The target was a DUF2141 domain-containing protein from Pseudomonas sp. TTU2014-080ASC.

Target sequence: MGRQSYAGDVLVTVEGIQATATLYGALVNSTSGDWAQPALQVSRNEGETLHFADVPAGEYAIQVFQDLNGNAELDQSRRGVPLEPVGFSGNPSLFNGKPSADKARFEHGSADTQVSIRLRQPKKRN

Starting minibinder sequence: QPSSAAGIAARVQRSFRRFLDNLDDIARRGRDYMRRLKAGGAPKGLSKEEEEEAEEALDFVASPADQ

This is the structural model for those sequences.
């Protein structure tokens, strides 16, 4: 019990990975219920998980995409539809547009928090 | 290749912001296309490319990622 801070980690398991490529995730404070806040942390990994270390207790949301071509950007079609897998914590419906941040929100206390996120697949391949 | 961790983080955040800004339009286009299909056929006046873009939008927002 030597830890001074009661800041656990946020551990993300990501489903829907297309190939071995870099995952990027942004952890956003969602207390206000909007997405306007800059990311508290940005994380990346060459696998199926993301790790956000030492996250203070609070309310958060996570956005994830898989960068298939290595440019550190979420590629999109001419009309703005993602061409790479992308998802949100809470796996909210996107049928009615941008989800409010509270639909993607999860609470994080002093212990580690596990989050599962399923990526949406682009239909345009190749 | 990215030159720094801060540069990568900024680029990633910019990507997410752009995606969020586009989502309402994507969903509207997908819903519009779905309504036209339910009314009995491909929308009149769309080129093949425009129809493909509308189908792309619908497929994205109707994805089975929902639980």
């Amino acid at each position: 019990m030597g830890r001074q801070s009661y800041a656990g980690d946020v551990l993300v398991t990501v489903e829907g990975i297309q190939a071995t490529a870099t995952l990027y995730g942004a952890l956003v404070n969602s207390t206000s219920g909007d997405w306007a806040q800059p990311a508290l942390q940005v994380s990346r990994n060459e696998g199926e998980t993301l790790h956000f270390a030492d996250v203070p207790a609070g309310e958060y949301a996570i956005q994830v995409f898989q960068d298939l071509n290595g440019n550190a950007e979420l590629d999109q079609s001419r009309r703005g539809v993602p061409l790479e897998p992308v998802g949100f914590s809470g796996n909210p419906s996107l049928f009615n547009g941008k989800p409010s941040a509270d639909k993607a929100r999860f609470e994080h206390g002093s212990a580690d928090t596990q989050v599962s996120i399923r990526l949406r697949q682009p239909k345009k391949r190749n | 290749q990215p030159s720094s961790a801060a540069g990568i983080a900024a680029r990633v955040q910019r990507s997410f912001r752009r995606f969020l800004d586009n989502l309402d339009d994507i969903a509207r286009r997908g819903r519009d296309y779905m309504r036209r299909l339910k009314a009995g056929g491909a929308p009149k006046g769309l080129s093949k490319e425009e129809e493909e873009e509308a189908e792309e939008a619908l497929d994205f927002v109707a994805s089975p990622a929902d639980q």

All structures and outcomes described here were computed by a model, and none was measured.

## Trial 1

With F16L, L23M, R29L and E56Q, the binder was predicted to bind more tightly, and all were carried forward. On its first helix, Met23 kept leucine's contacts with target Phe88, Leu94 and Lys98 and added Gly97 and Pro99. The smaller Leu16 still touched target Gln63 and Phe65. Losing Arg29 cost a hydrogen bond but removed a positive charge beside target Arg79, possibly relieving repulsion.

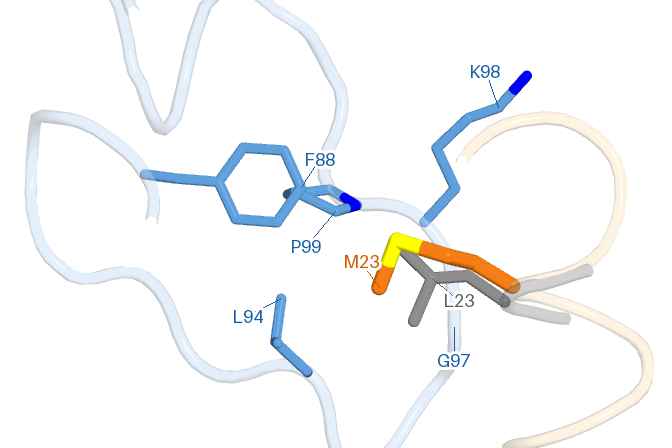
L23M beside target Phe88, Leu94 and Pro99, with the old side chain gray, the new one orange and target residues blue. Each close-up shows one of several predicted models, with close polar atoms joined by dashes; a bond that most other predictions lack is treated as absent in the text.

## Trial 2

L16K, L20I, V61A and D66T together were predicted to be harmful. Lys16 hydrogen-bonded to the target backbone at Trp35 and Gln37 but left Phe65. Ile20 lost target Gln63 and Lys98, and Ala61, on the second helix, lost Leu94. The new polar bonds apparently did not repay the lost packing.

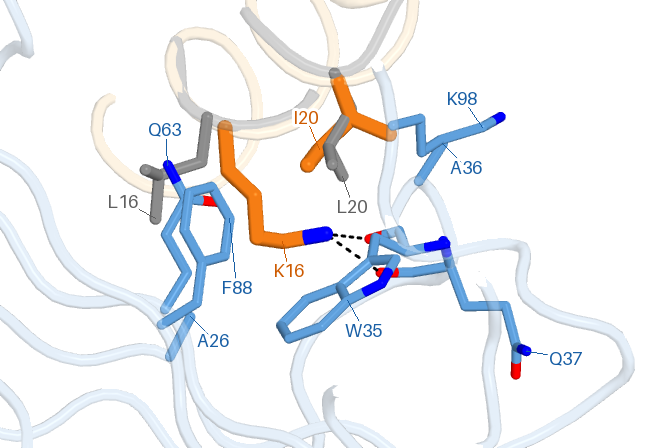
L16K and L20I with target Trp35, Gln37, Gln63 and Lys98.

## Trial 3

The variant carrying V12P, M23L, G30A and D66S was predicted to bind more weakly. Pro12 lost target Val42, and proline, lacking a backbone NH, may also have strained the first helix. Leu23 did not reach target Leu94 or Pro99 as methionine had.

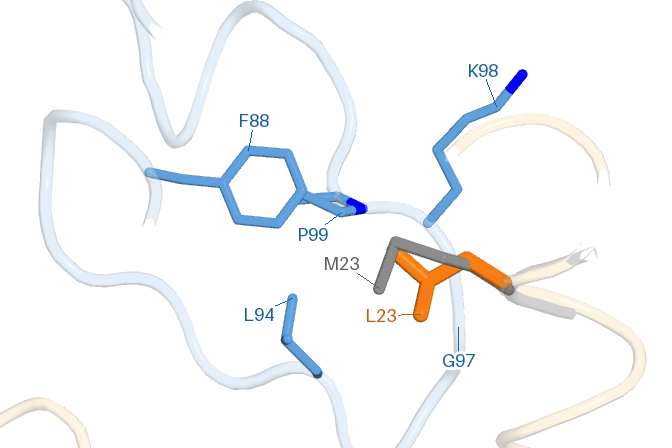
M23L with target Phe88, Leu94 and Pro99.

## Trial 4

R11K, I26T, F60I and V61I left predicted binding about the same and were not kept. Lys11 formed a salt bridge with target Glu73, while the smaller Thr26 held Val81 but lost Gly80. Ile60 traded target Val86 and Leu94 for Pro122, retaining its backbone hydrogen bond to Arg120. Gains and losses may have canceled.

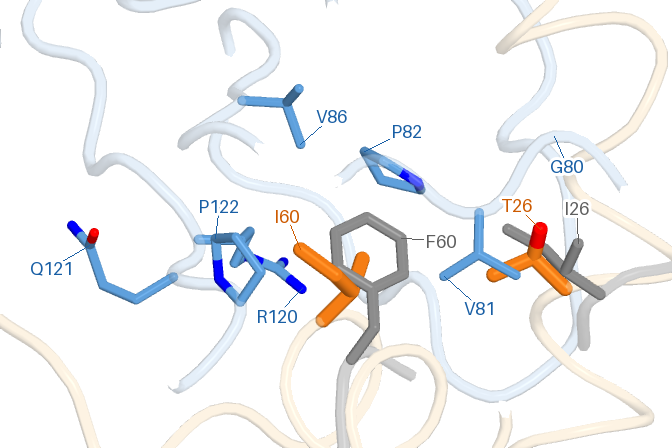
F60I and I26T with target Val81, Val86, Arg120 and Pro122.

## Trial 5

Combining V12W, R18T, L29Y and E53F was predicted to be very harmful. Trp12 touched more of the target, but nearby binder residues Ile8 and Ala9 lost Tyr24 and Val42, suggesting that the large ring displaced the helix. Phe53 also gave up glutamate's hydrogen bonds to target Ser77 and Arg79.

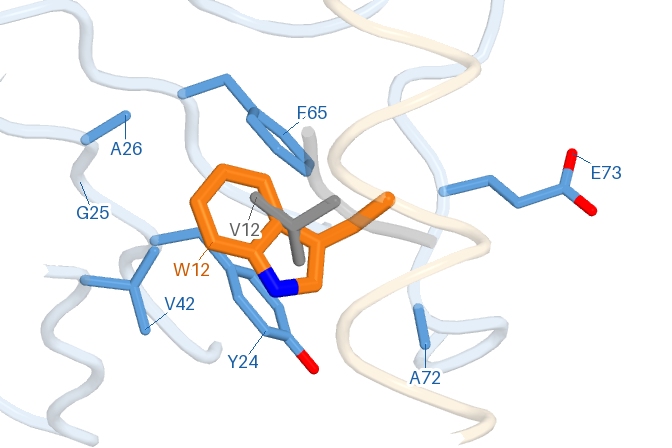
V12W with target Tyr24, Val42 and Phe65.

## Trial 6

S15I, L16S, I26Y and Q56K gave a binder predicted to bind far more weakly. Ser15 had hydrogen-bonded to the backbone of target Leu74, which isoleucine's side chain cannot do. Ser16 was probably too small to cover target Phe65, and binder Val12 lost that ring too.

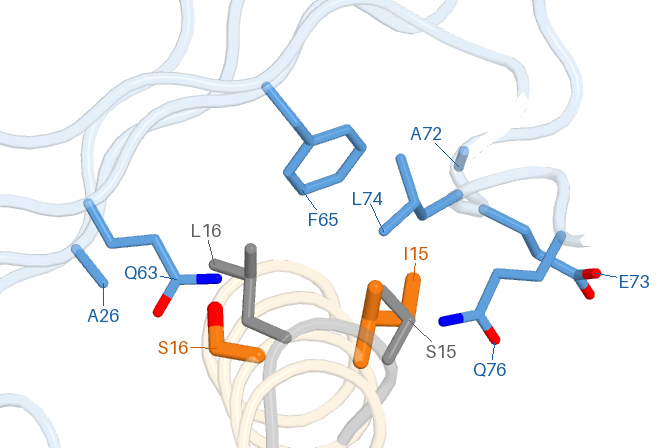
S15I and L16S with target Gln63, Phe65 and Leu74.

## Trial 7

R11Q, F19R, A57V and D66S were predicted to be very harmful as a set. The model could not place the binder reliably, so the new contacts were unknown. Phe19 had rested against target Leu74, Pro82, Val86 and Phe88, a hydrophobic patch where burying arginine's charge would plausibly be costly.

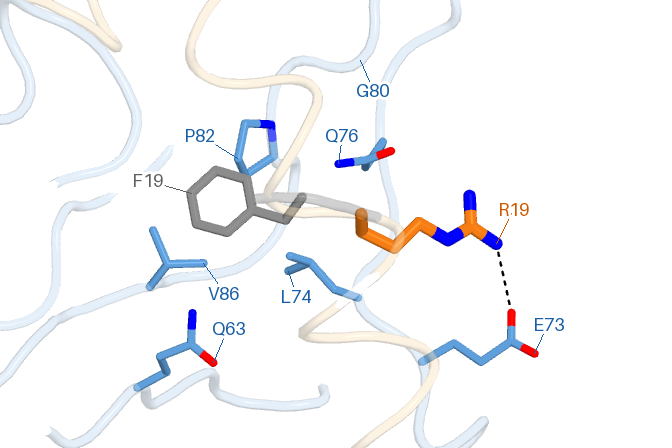
F19R with target Leu74, Pro82 and Val86.

## Trial 8

After A9L, R11T, L16F and I26R, the binder was predicted to bind far more weakly. Its position on the target was too uncertain for contacts to explain why. Ala9 had touched target Val42 and Ile26 had lain against Gly80 and Val81, so added bulk or charge may have fitted poorly there.

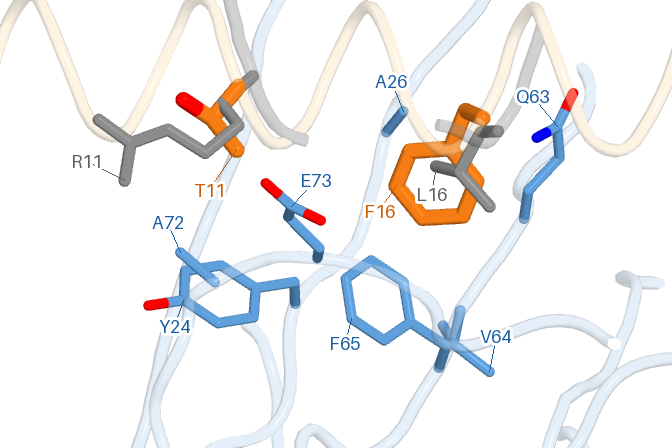
L16F and R11T with target Gln63, Phe65 and Glu73.

## Trial 9

The mutations R11I, L16F, D25M and Q56M were predicted to be strongly harmful. Phe16 added target Ala26 and Val64, yet binder Ser15 and Phe19 lost their hydrogen bonds to Gln76. Ile11 still touched target Glu73 but offered no positive charge to complement it. Extra packing evidently did not guarantee a better prediction.

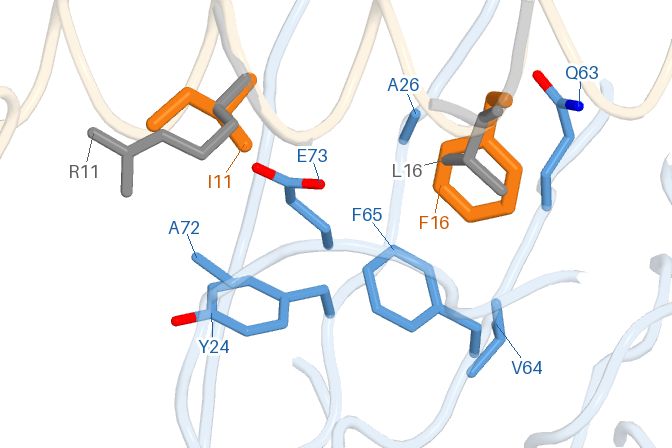
L16F and R11I with target Ala26, Val64, Phe65 and Glu73.

## Trial 10

F19Q, M23Q, A62V and D66R were predicted to be harmless but brought no gain, so they were dropped. Gln19 lost target Val86 and Phe88 while keeping Leu74 and Pro82, and Gln23 hydrogen-bonded to the backbone of Leu94. Long, uncharged polar side chains therefore seemed tolerable here, at least together.

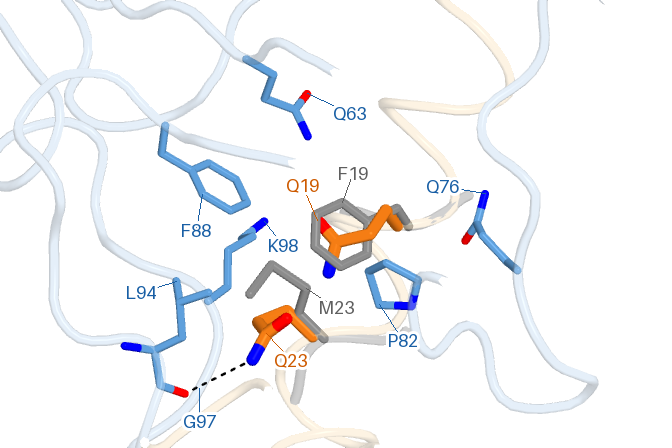
F19Q and M23Q with target Pro82, Phe88 and Leu94.

## Trial 11

A binder with L16F, E53Y, Q56W and F60M was predicted to bind more weakly. Trp56 reached target Val81, Pro82 and Lys123, but Tyr53 lost the hydrogen bonds to Ser77 and Arg79. Met60 left target Pro82, Val86 and Arg120, perhaps loosening the second helix. Phe16 added target Val64 and Leu74, again without a net benefit.

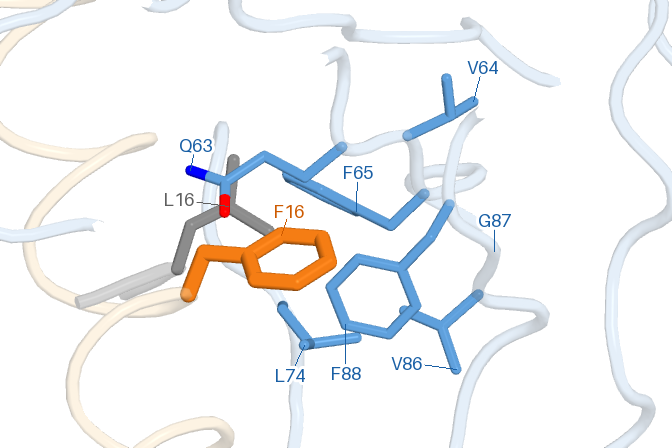
L16F with target Gln63, Val64, Phe65 and Leu74.

## Trial 12

F19L, A54Y, D59N and F60I were predicted to be helpful, and this variant became the best design so far. Leu19 covered the same hydrophobic patch as phenylalanine, though without the backbone bond to target Gln76. Asn59 exchanged a salt bridge with target Lys123 for a hydrogen bond to the backbone of Pro122. Ile60 also gained Pro122, while Tyr54 only grazed target Arg79. No mutation could be credited individually.

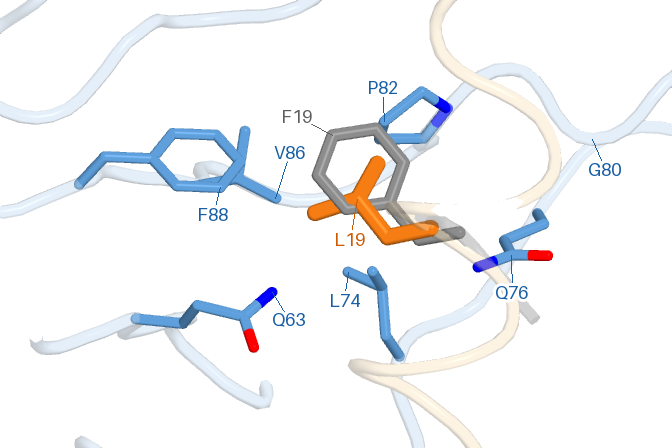
F19L with target Leu74, Pro82, Val86 and Phe88.

## Trial 13

With I8T, V12L, L20Y and L29F, the design was predicted to bind much more weakly. Thr8 lost most of isoleucine's packing on target Tyr24, and Tyr20 lost Gln63 and Phe88. Leu12 and Phe29 kept their partners, so the thinner packing at binder positions 8 and 20 offered the clearer explanation.

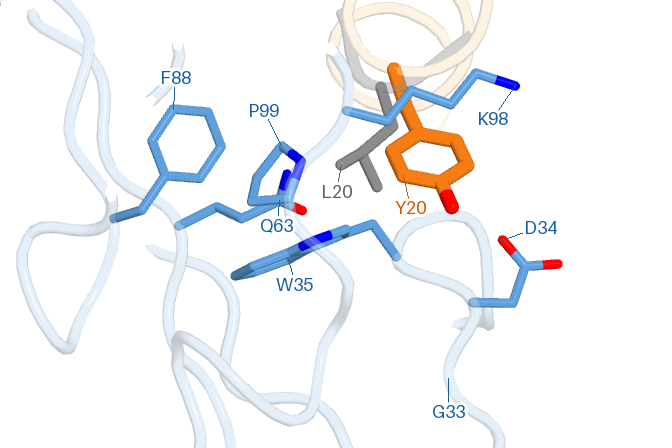
L20Y with target Trp35, Gln63, Phe88 and Lys98.

## Trial 14

Introducing Q13E, L19F, M23L and I60F was predicted to be harmful. Glu13 lost target Val42, Leu23 traded Leu94 for Phe88 and Gly97, and Phe60 traded Pro122 for Leu94. Phe19 regained its bond to target Gln76. These mixed exchanges did not clearly explain the decline.

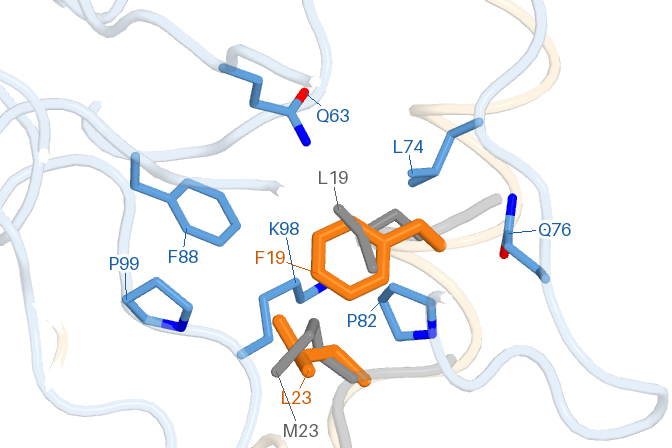
L19F and M23L with target Gln76, Phe88 and Lys98.

## Trial 15

R11W, R18L, L19K and I26L produced a design predicted to bind far more weakly. Lys19 found a salt bridge with target Glu84 but left Pro82 and Phe88. Leu18 lost the hydrogen bond to target Gln76, and Leu26 kept only Val81. Trp11 moved onto target Tyr24 and Phe65, possibly crowding out binder Ile8 and Val12, which lost those contacts.

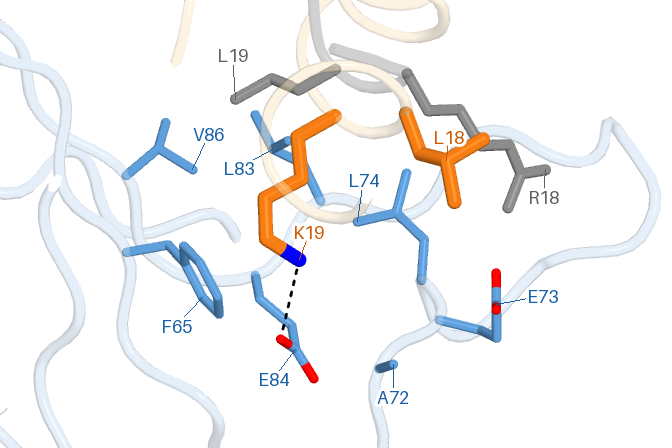
L19K and R18L with target Leu74, Glu84 and Val86.

## Trial 16

Predicted binding was essentially unchanged by Q13V, R31K, Q56M and V61L, which were not retained. Val13 lost the hydrogen bond to target Ala39, while Lys31 kept the bond to Phe95 and added Asn96. Met56 gained target Leu83 and Lys123, and Leu61 packed on Leu94 and Phe95 as valine had. These positions appeared accommodating.

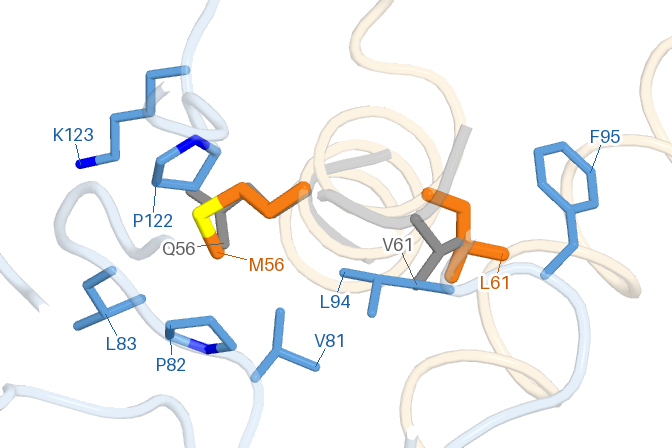
Q56M and V61L with target Leu83, Leu94, Phe95 and Lys123.

## Trial 17

The design with R17E, L19S, L20I and D66N was predicted to bind more weakly. Ser19 made only glancing contacts and left target Val86 and Phe88, probably underfilling the hydrophobic patch. Ile20 again lost target Gln63, while binder positions 17 and 66 stayed peripheral.

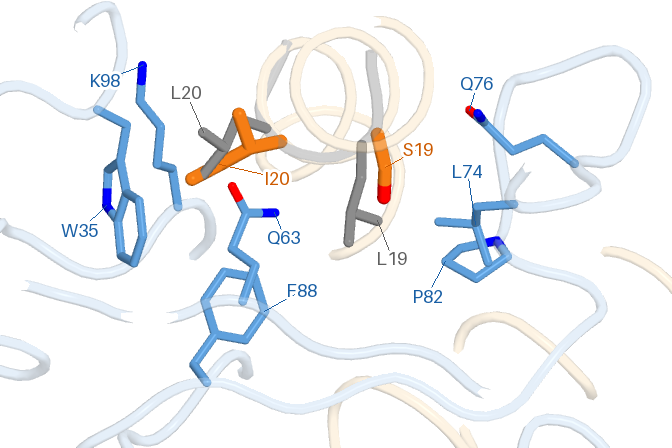
L20I and L19S with target Gln63, Leu74, Pro82 and Phe88.

## Trial 18

Q13A, M34R, E53I and Q56R were predicted to be neutral overall and were set aside. Ile53 lost glutamate's hydrogen bonds and salt bridge but still packed on target Ser77, Arg79 and Val81, suggesting those polar links were dispensable. Ala13 gave up the bond to target Ala39, and Arg56 gained Leu83 while approaching the like-charged Lys123.

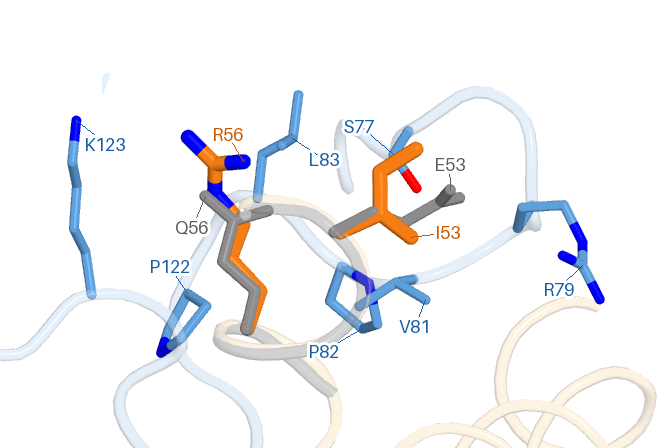
E53I and Q56R with target Ser77, Arg79, Leu83 and Lys123.

## The final design and what the target favors

The best design overall came from trial 12 and was predicted to bind more tightly than the start. It carried F16L, F19L, L23M, R29L, A54Y, E56Q, D59N and F60I.

Final sequence: QPSSAAGIAARVQRSLRRLLDNMDDIARLGRDYMRRLKAGGAPKGLSKEEEEEYEQALNIVASPADQ

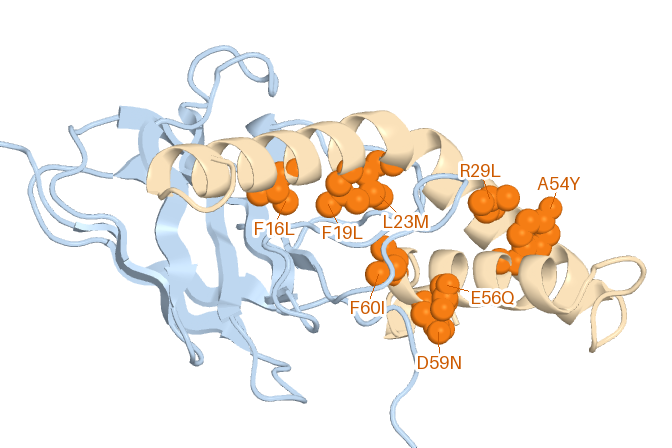
The whole final complex, with the target pale blue, the binder pale orange and side chains that differ from the start as orange spheres.

Because mutations came in groups, preferences at single positions remained inferences. The predictions favored medium-sized hydrophobic side chains along the binder's first helix: Ile8 and Val12 against target Tyr24, Leu16 against Phe65, Leu19 against Leu74, Pro82, Val86 and Phe88, Leu20 against Trp35 and Phe88, Met23 against Leu94, and Ile26 against Val81. Glutamine was tolerated at 19 and 23, and threonine at 26.

They also favored arginine or lysine at binder position 11 near target Glu73, Ser15 bonded to Leu74, and uncharged Leu29 beside Arg79. On the second helix, Asn59 and Ile60 suited the target's Arg120 to Pro122 stretch, and valine, isoleucine or leucine at 61 suited Leu94 and Phe95. Binder positions 13 and 56 accepted varied side chains.

The predictions argued against proline or extra bulk at binder position 12, replacing leucine at 16 or 20, positive charge or serine at 19, and aromatic rings at 53.